# Nanobody design against YybR

The target is YybR, a putative helix-turn-helix transcriptional regulator from Pseudomonadota.

Target sequence: MTNEKRPPWNPYLATCPTRQVLDCVADKWAVLIIGLLLGGPRRFGELRRDIEGVSQKMLTQTLRSLERDGIIDRKVFASVPPKVEYSLSTLGESLATALDELRLWAEKNIEDVLRNRELYDGASDRQE

The site includes helical residues of the target (F44, R48, Q56, K57, T60, Q61, R64), strand residues (R74, V84, Y86) and loop residues (R43, V80, P81, P82).

Starting nanobody: EVQLVESGGGLVQAGGSLRLSCVASGIDVEYSELAWYRQPPGNERDWVATIFDDEPTYADSVKGRFTVSRDNAKNTLYLQMNSLEPEDTATYYCWDILDEIWGQGTLVTVSS

Modelled complex:
């Protein structure tokens, strides 16, 4: 017996834990953090400044969630004062590759999405 | 922008108690990682206590004697110091780990 097989994950079941990763990528703050960390390690203040509109609460909570899932690493440098850096883990780098392709798709297609949205909204008004 | 202002320091006899306050502005202490450090005379700053994700941690030298807590409504971090010893004499600083900001410090002197 060379392999142990587990049942395939099925994201169409409500209890499937792969849905938790889908929830992560549906969180825009998580996606933006991962994207910035592709460029190297960052401090909290750098992330806060570079992600327009993120609140202290959202950044803190999202970083904790990503660390808990092993997507990012939090490193504390033993100096006075101590310094904290966030970086992608190996798992986080693989996820970032997938998310980067989604980001590129969005950038290339956002005009079509917005145009279709306007057409839908106009047609709904006409269809009494 | 972000400011931390410590208070509550003073002169106290060994075995006594003090409560230090660190009032924050420009941040919400509820969503911050905040720590207390102290600088004994002529020495470097040493870590005392941190509150992270609602869980406090302490340096071994203060465990069981010091308690860190926060009051989100007053946007204030506290350090309750009991059973004070002369070795606790220092200027105590509040440190905002996330914004990398020190307060100005409050002096605690413990006499024998």
């Amino acid at each position: 017996m060379t392999n142990e097989k587990r049942p395939p994950w099925n994201p169409y079941l409500a209890t499937c834990p792969t849905r938790q990763v889908l929830d992560c990528v549906a969180d825009k703050w998580a996606v933006l953090i991962i994207g910035l960390l592709l460029g190297g390690p960052r401090r909290f203040g750098e992330l806060r400044r570079d992600i327009e509109g993120v609140s202290q609460k959202m950044l803190t909570q999202t970083l904790r969630s990503l660390e808990r899932d092993g997507i990012i690493d939090r490193k504390v440098f033993a100096s006075v004062p101590p310094k904290v850096e966030y970086s992608l883990s190996t798992l986080g780098e693989s996820l970032a590759t997938a998310l980067d392709e989604l980001r590129l798709w969005a950038e290339k297609n956002i005009e079509d999405v917005l145009r279709n949205r306007e057409l839908y909204d106009g047609a709904s008004d006409r269809q009494e | 922008e972000v400011q931390l202002v410590e208070s509550g320091g003073g002169l106290v006899q060994a075995g006594g108690s003090l409560r230090l306050s660190c009032v924050a502005s420009g941040i919400d202490v509820e969503y911050s990682e905040l720590a207390w450090y102290r600088q004994p005379p002529g020495n470097e700053r040493d870590w005392v206590a941190t509150i992270f994700d609602d869980e406090p941690t302490y340096a071994d030298s203060v465990k069981g004697r010091f308690t860190v807590s926060r009051d989100n409504a007053k946007n204030t971090l506290y350090l309750q110091m009991n059973s004070l010893e002369p070795e606790d004499t220092a200027t105590y600083y509040c440190w905002d780990i996330l914004d990398e900001i020190w307060g100005q410090g409050t002096l605690v002197t413990v006499s024998s």

Numbering is sequential along each chain, not by an antibody scheme. All structures and effects below are predictions from a model and have not been checked by experiment. Each mutant is built on and compared with the template, the best design so far. Edits are always in the binder, and target residues are labelled as such.

1. D53G removes a CDR2 aspartate that rests against target R64 and forms a salt bridge with it. Predicted affinity is about the same, and the template stays. Glycine hardly reaches R64, so the bridge seems to add little here, perhaps because an exposed ion pair competes with water.

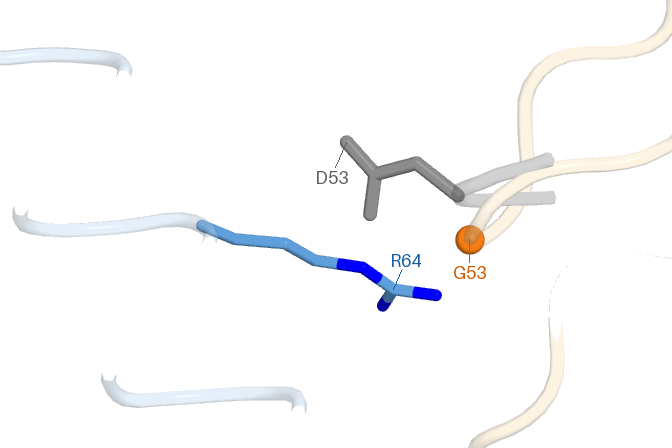
D53G beside target R64, with the old side chain in gray, the new one in orange and the target in blue. In every panel, a dashed line is a polar contact in that particular model; the text goes by what most predictions agree on, which may be fewer bonds.

2. Y31M+S32N changes two CDR1 residues. Y31 lies against target Q56 and K57 and hydrogen bonds through its backbone to target Q56 and T60, while S32 also bonds to Q56. The calculation disfavors the pair. It finds no reliable binding pose, so the loss cannot be traced to either edit.

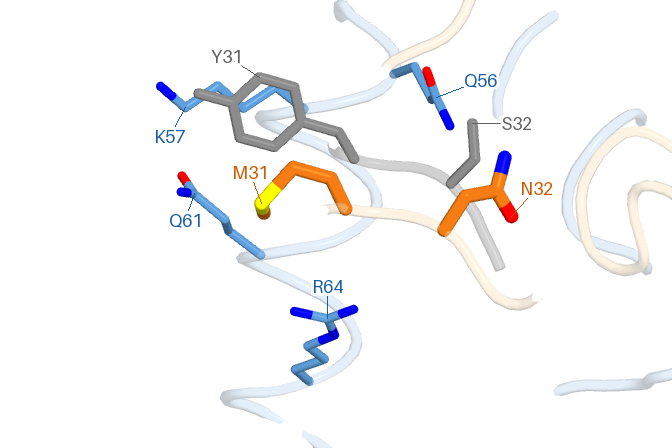
Y31M+S32N with target Q56, K57, Q61 and R64.

3. Y31F+E100R takes the hydroxyl off that same tyrosine and reverses the charge of CDR3 residue E100, which pairs with target R43. This mutant is expected to be a much weaker binder. Its pose is uncertain. Repulsion between R100 and target R43 is plausible, but the missing hydroxyl may also matter.

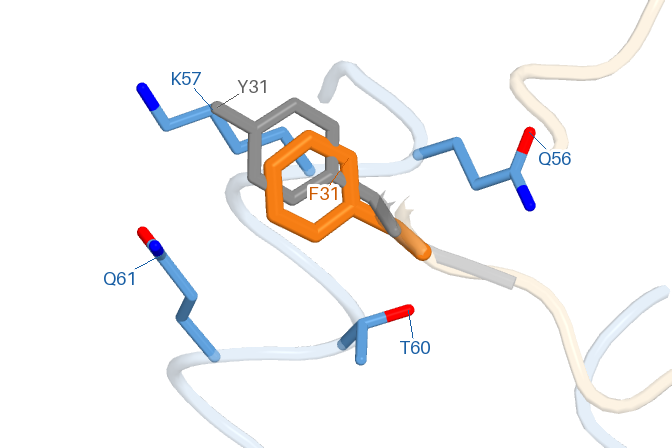
Y31F with target Q56, K57, T60 and Q61.

4. F52D+W95M replaces two aromatics: F52 in CDR2, which leans on target R64, and W95 in CDR3, which covers target P81 and P82. Predicted affinity is higher, and this becomes the template. D52 forms a salt bridge with R64, and M95 keeps both proline contacts. Binder Y37, I97 and L98 gain contacts with target V80, P82 and V84, respectively. Either the new charge pair or a closer fit around the slimmer methionine could be responsible.

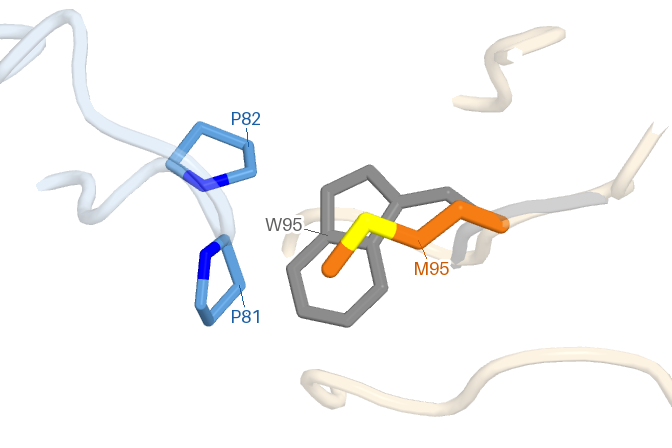
W95M with target P81 and P82.

5. D28E lengthens a CDR1 residue whose backbone hydrogen bonds to target Q56. The edit is expected to leave affinity essentially unchanged and is not kept. E28 makes the same bond, as suits a contact that does not use the side chain.

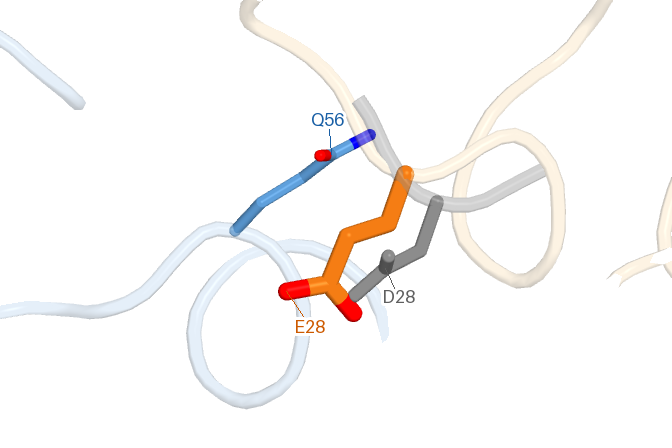
D28E with target Q56.

6. S32Y puts a large ring in place of the serine bonded to target Q56. Predicted affinity is lower. Y32 touches target F44 and Q56 and hydrogen bonds to target R48, and the backbone of binder G26 picks up Q56. However, binder Y31 loses both its backbone bond and its packing with Q56, and L98 leaves target V84. The added bulk probably displaces contacts worth more than those it makes.

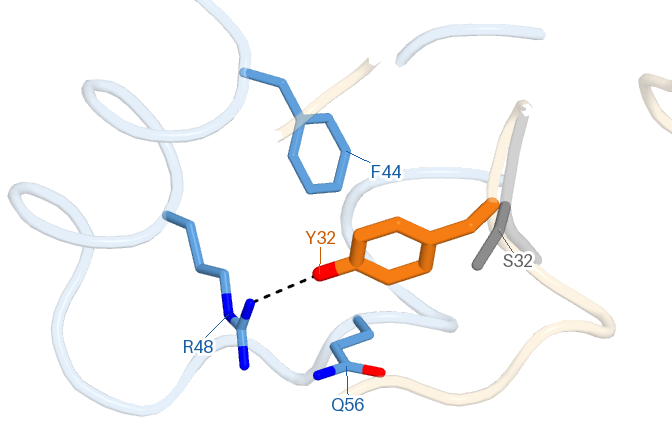
S32Y with target F44, R48 and Q56.

7. S32D+L98I adds a charge at that serine and moves the side-chain branch of L98, a CDR3 residue lying against target F44 and V84. The calculation strongly disfavors this mutant. No dependable pose emerges, so there are no contacts to explain the drop or apportion it.

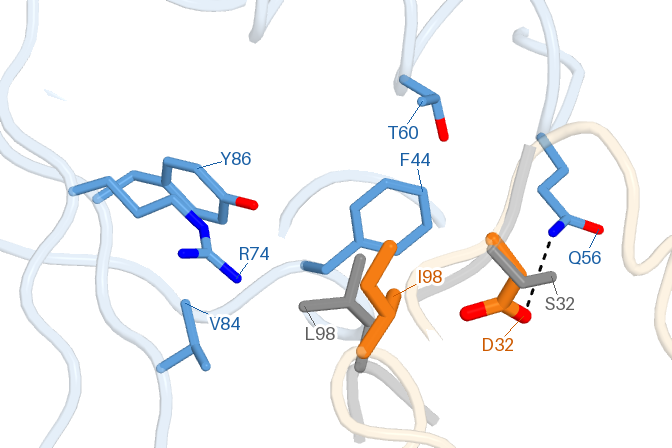
S32D+L98I with target F44, Q56, T60, R74, V84 and Y86.

8. L98V shortens the leucine that spans target F44 and V84. It is expected to reduce affinity. Valine still meets F44 but not V84. Binder Y37 and I97 lose target V80 and P82, although binder R45 gains V80. Leucine's reach and shape likely help seat the binder against this nonpolar patch.

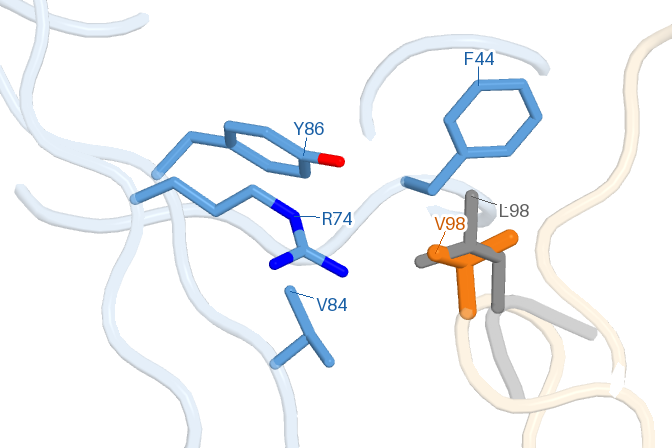
L98V with target F44, R74, V84 and Y86.

9. Y31V trims the tyrosine that lies across target Q56, K57 and T60, with backbone bonds to Q56 and T60. Predicted affinity is far lower. Valine still touches Q56 and K57, but both bonds and the T60 contact disappear, and binder W102 loses target V80. The long aromatic side chain appears to hold CDR1 where its backbone can engage the helix.

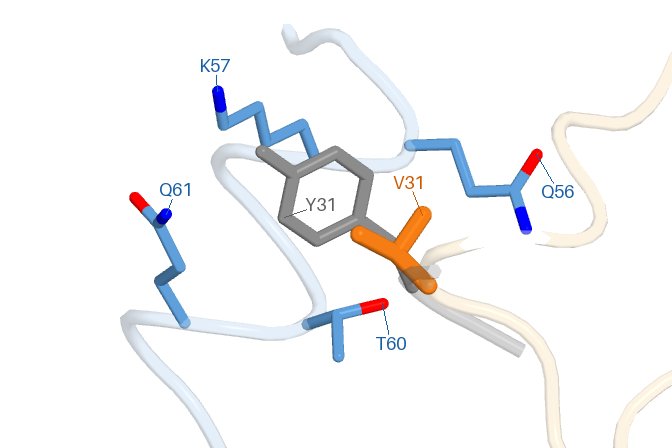
Y31V with target Q56, K57, T60 and Q61.

10. S32D+L98D places acids at the serine bonded to target Q56 and at the leucine on target F44 and V84. A weaker binder is expected. D98 forms salt bridges with target R64 and R74 and a hydrogen bond with target Y86, while D32 only grazes target T60 and R64. The backbone of binder Y31 trades Q56 and T60 for R64. The new polar contacts apparently fail to repay the lost packing and shifted CDR1.

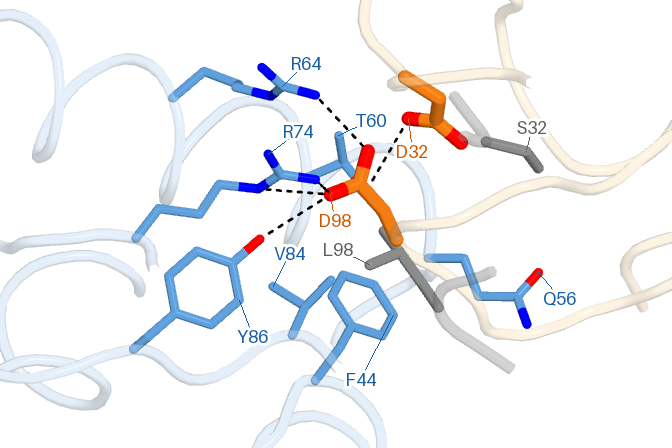
S32D+L98D with target F44, Q56, T60, R64, R74, V84 and Y86.

11. D99F alters a CDR3 aspartate that paired with target R48 in the starting design but only brushes target F44 and R48 in the template. The edit is expected to enhance affinity and is carried forward as the new template. F99 packs against target F44, R48 and Q56. Its ring probably buries enough surface to outweigh the contacts that lapse: binder S32 with target Q56, M95 with target P81, and L98 with target V84.

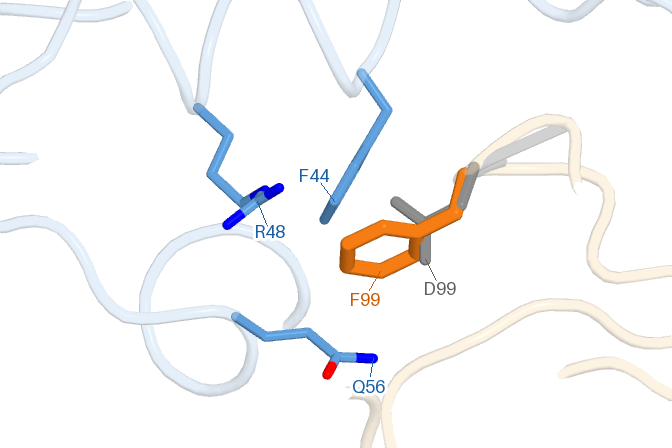
D99F with target F44, R48 and Q56.

12. E30G+L98Y removes a CDR1 side chain that scarcely meets target R64 and enlarges the leucine resting on target F44. Predicted affinity is lower. G30 has no lasting contact. Y98 touches target F44 and T60, but binder F99 loses target R48. Crowding between neighboring rings is one possible cause, and a more flexible CDR1 is another.

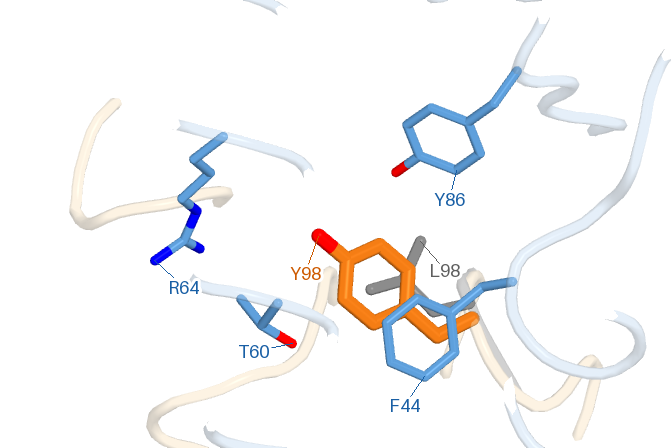
L98Y with target F44, T60, R64 and Y86.

13. S32N enlarges the serine, now in only marginal contact with target Q56 and R64. The mutant is expected to be a much weaker binder. N32 hydrogen bonds to Q56 and packs against it, but the backbone bond from binder Y31 to Q56 is lost. As with S32Y, a larger residue here seems to gain contacts at its neighbor's expense.

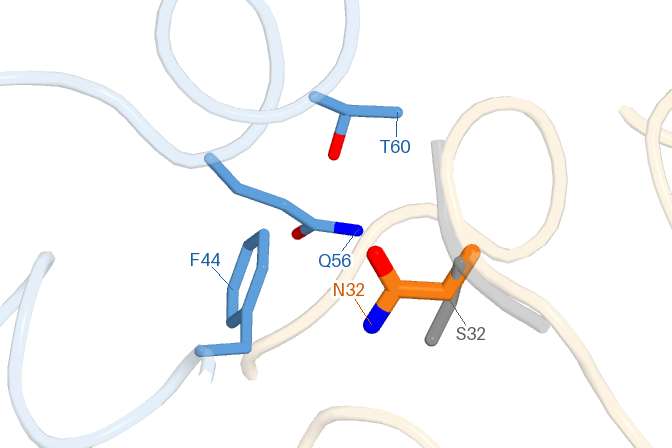
S32N with target F44, Q56 and T60.

14. D28L makes position 28 hydrophobic, where the aspartate holds target Q56 through its backbone. The calculation shows no clear preference, so D28 stays. L28 retains the bond, again suggesting that the side chain matters little.

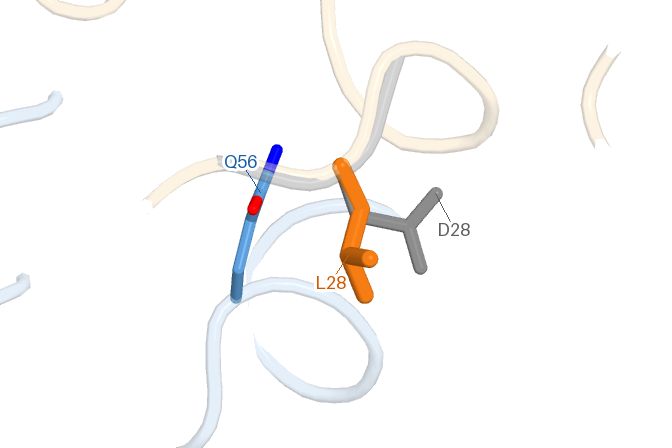
D28L with target Q56.

15. D52E+E100D lengthens the acid paired with target R64 and shortens the one paired with target R43. Predicted affinity is much lower, although both charges are conserved. E52 switches to target R74, while D100 still bridges to R43. Side-chain length evidently matters at one or both positions, with the loss of R64 a possible cause.

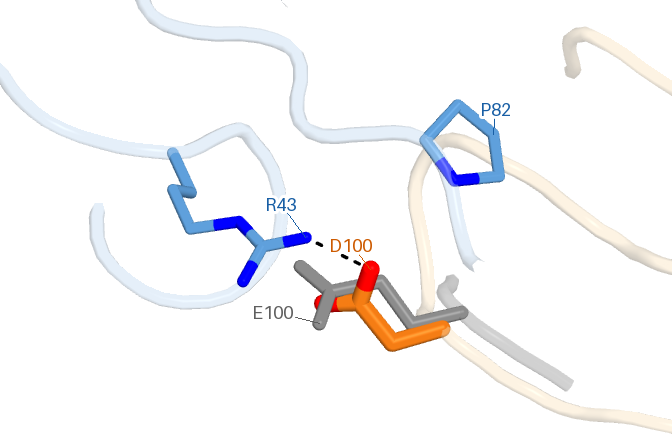
E100D with target R43 and P82.

16. Y31S+E100W replaces the tyrosine, now spread over target Q56, K57, T60 and Q61, and the glutamate paired with target R43. Together they are expected to reduce affinity sharply. S31 keeps both backbone bonds but no longer packs against T60 or Q61. W100 gives up the salt bridge, lying against target P81 and K83 and bonding to the backbone of target P82. Binder M95 regains P81, and Y37 loses P82. The smaller CDR1 footprint and the missing charge pair could each contribute.

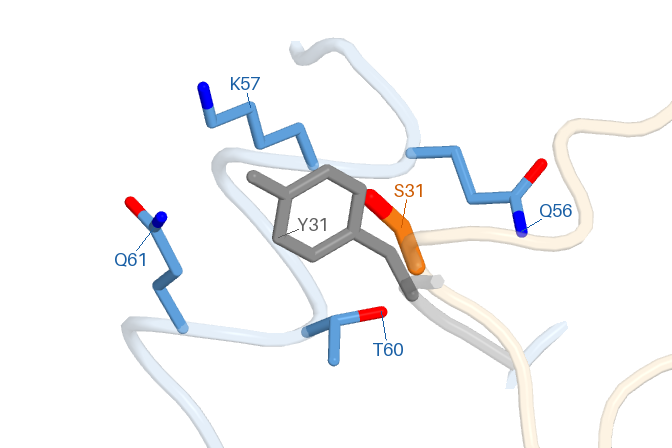
Y31S with target Q56, K57, T60 and Q61.

17. I27Q+E100G changes a CDR1 residue at the fringe of target Q56 and removes the side chain paired with target R43. The calculation heavily disfavors the combination. Q27 remains marginal, and G100 makes no stable contact. Packing is also lost between binder Y31 and target T60, Y37 and target V80, and I97 and target P82. The broken salt bridge is the likelier cause, though neither edit is tested alone.

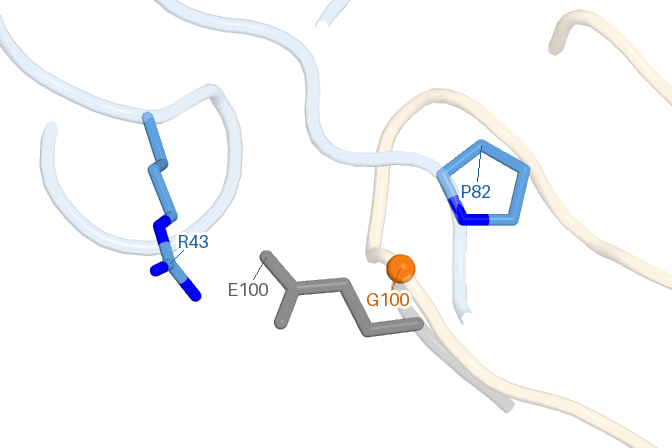
E100G with target R43 and P82.

The best design is mutant 11, which carries F52D+W95M+D99F. Its predicted affinity is far higher than that of the starting nanobody, and its modelled interface has moderate confidence.

Final sequence: EVQLVESGGGLVQAGGSLRLSCVASGIDVEYSELAWYRQPPGNERDWVATIDDDEPTYADSVKGRFTVSRDNAKNTLYLQMNSLEPEDTATYYCMDILFEIWGQGTLVTVSS

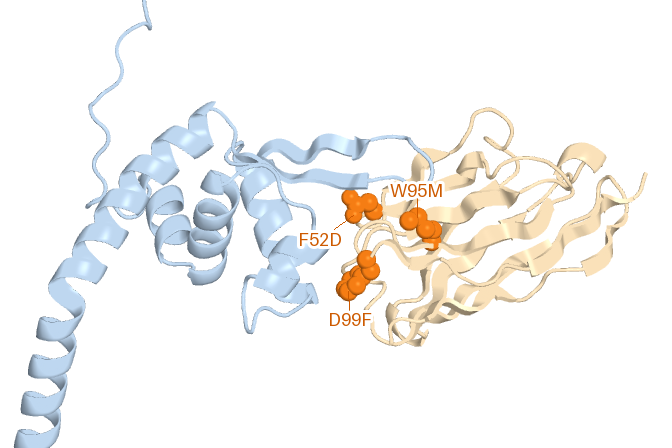
The whole final complex, with the target in pale blue, the binder in pale orange and the side chains changed from the start as orange spheres.

The predictions favor a binder that combines nonpolar packing with well-placed acids. Tyrosine at binder position 31 covers the target helix from Q56 to Q61, and a small serine beside it at 32 leaves room for its backbone bonds. L98 and F99 cover target F44, with the phenylalanine also reaching target R48 and Q56. Binder Y37, M95, I97 and W102 cover the target's V80 to P82 loop.

Binder E33, D52 and E100 pair with target R74, R64 and R43, respectively. Support for these is less direct, since E33 is never edited and the other two change only alongside a second edit. Position 28 accepts acidic or hydrophobic side chains, and D53 looks dispensable, at least in the starting design.

The calculations argue against shrinking Y31, enlarging S32, shortening L98 and, more tentatively, replacing E100 or lengthening D52. Extra hydrogen bonds or salt bridges are not favored when they cost the Y31 backbone its hold on target Q56.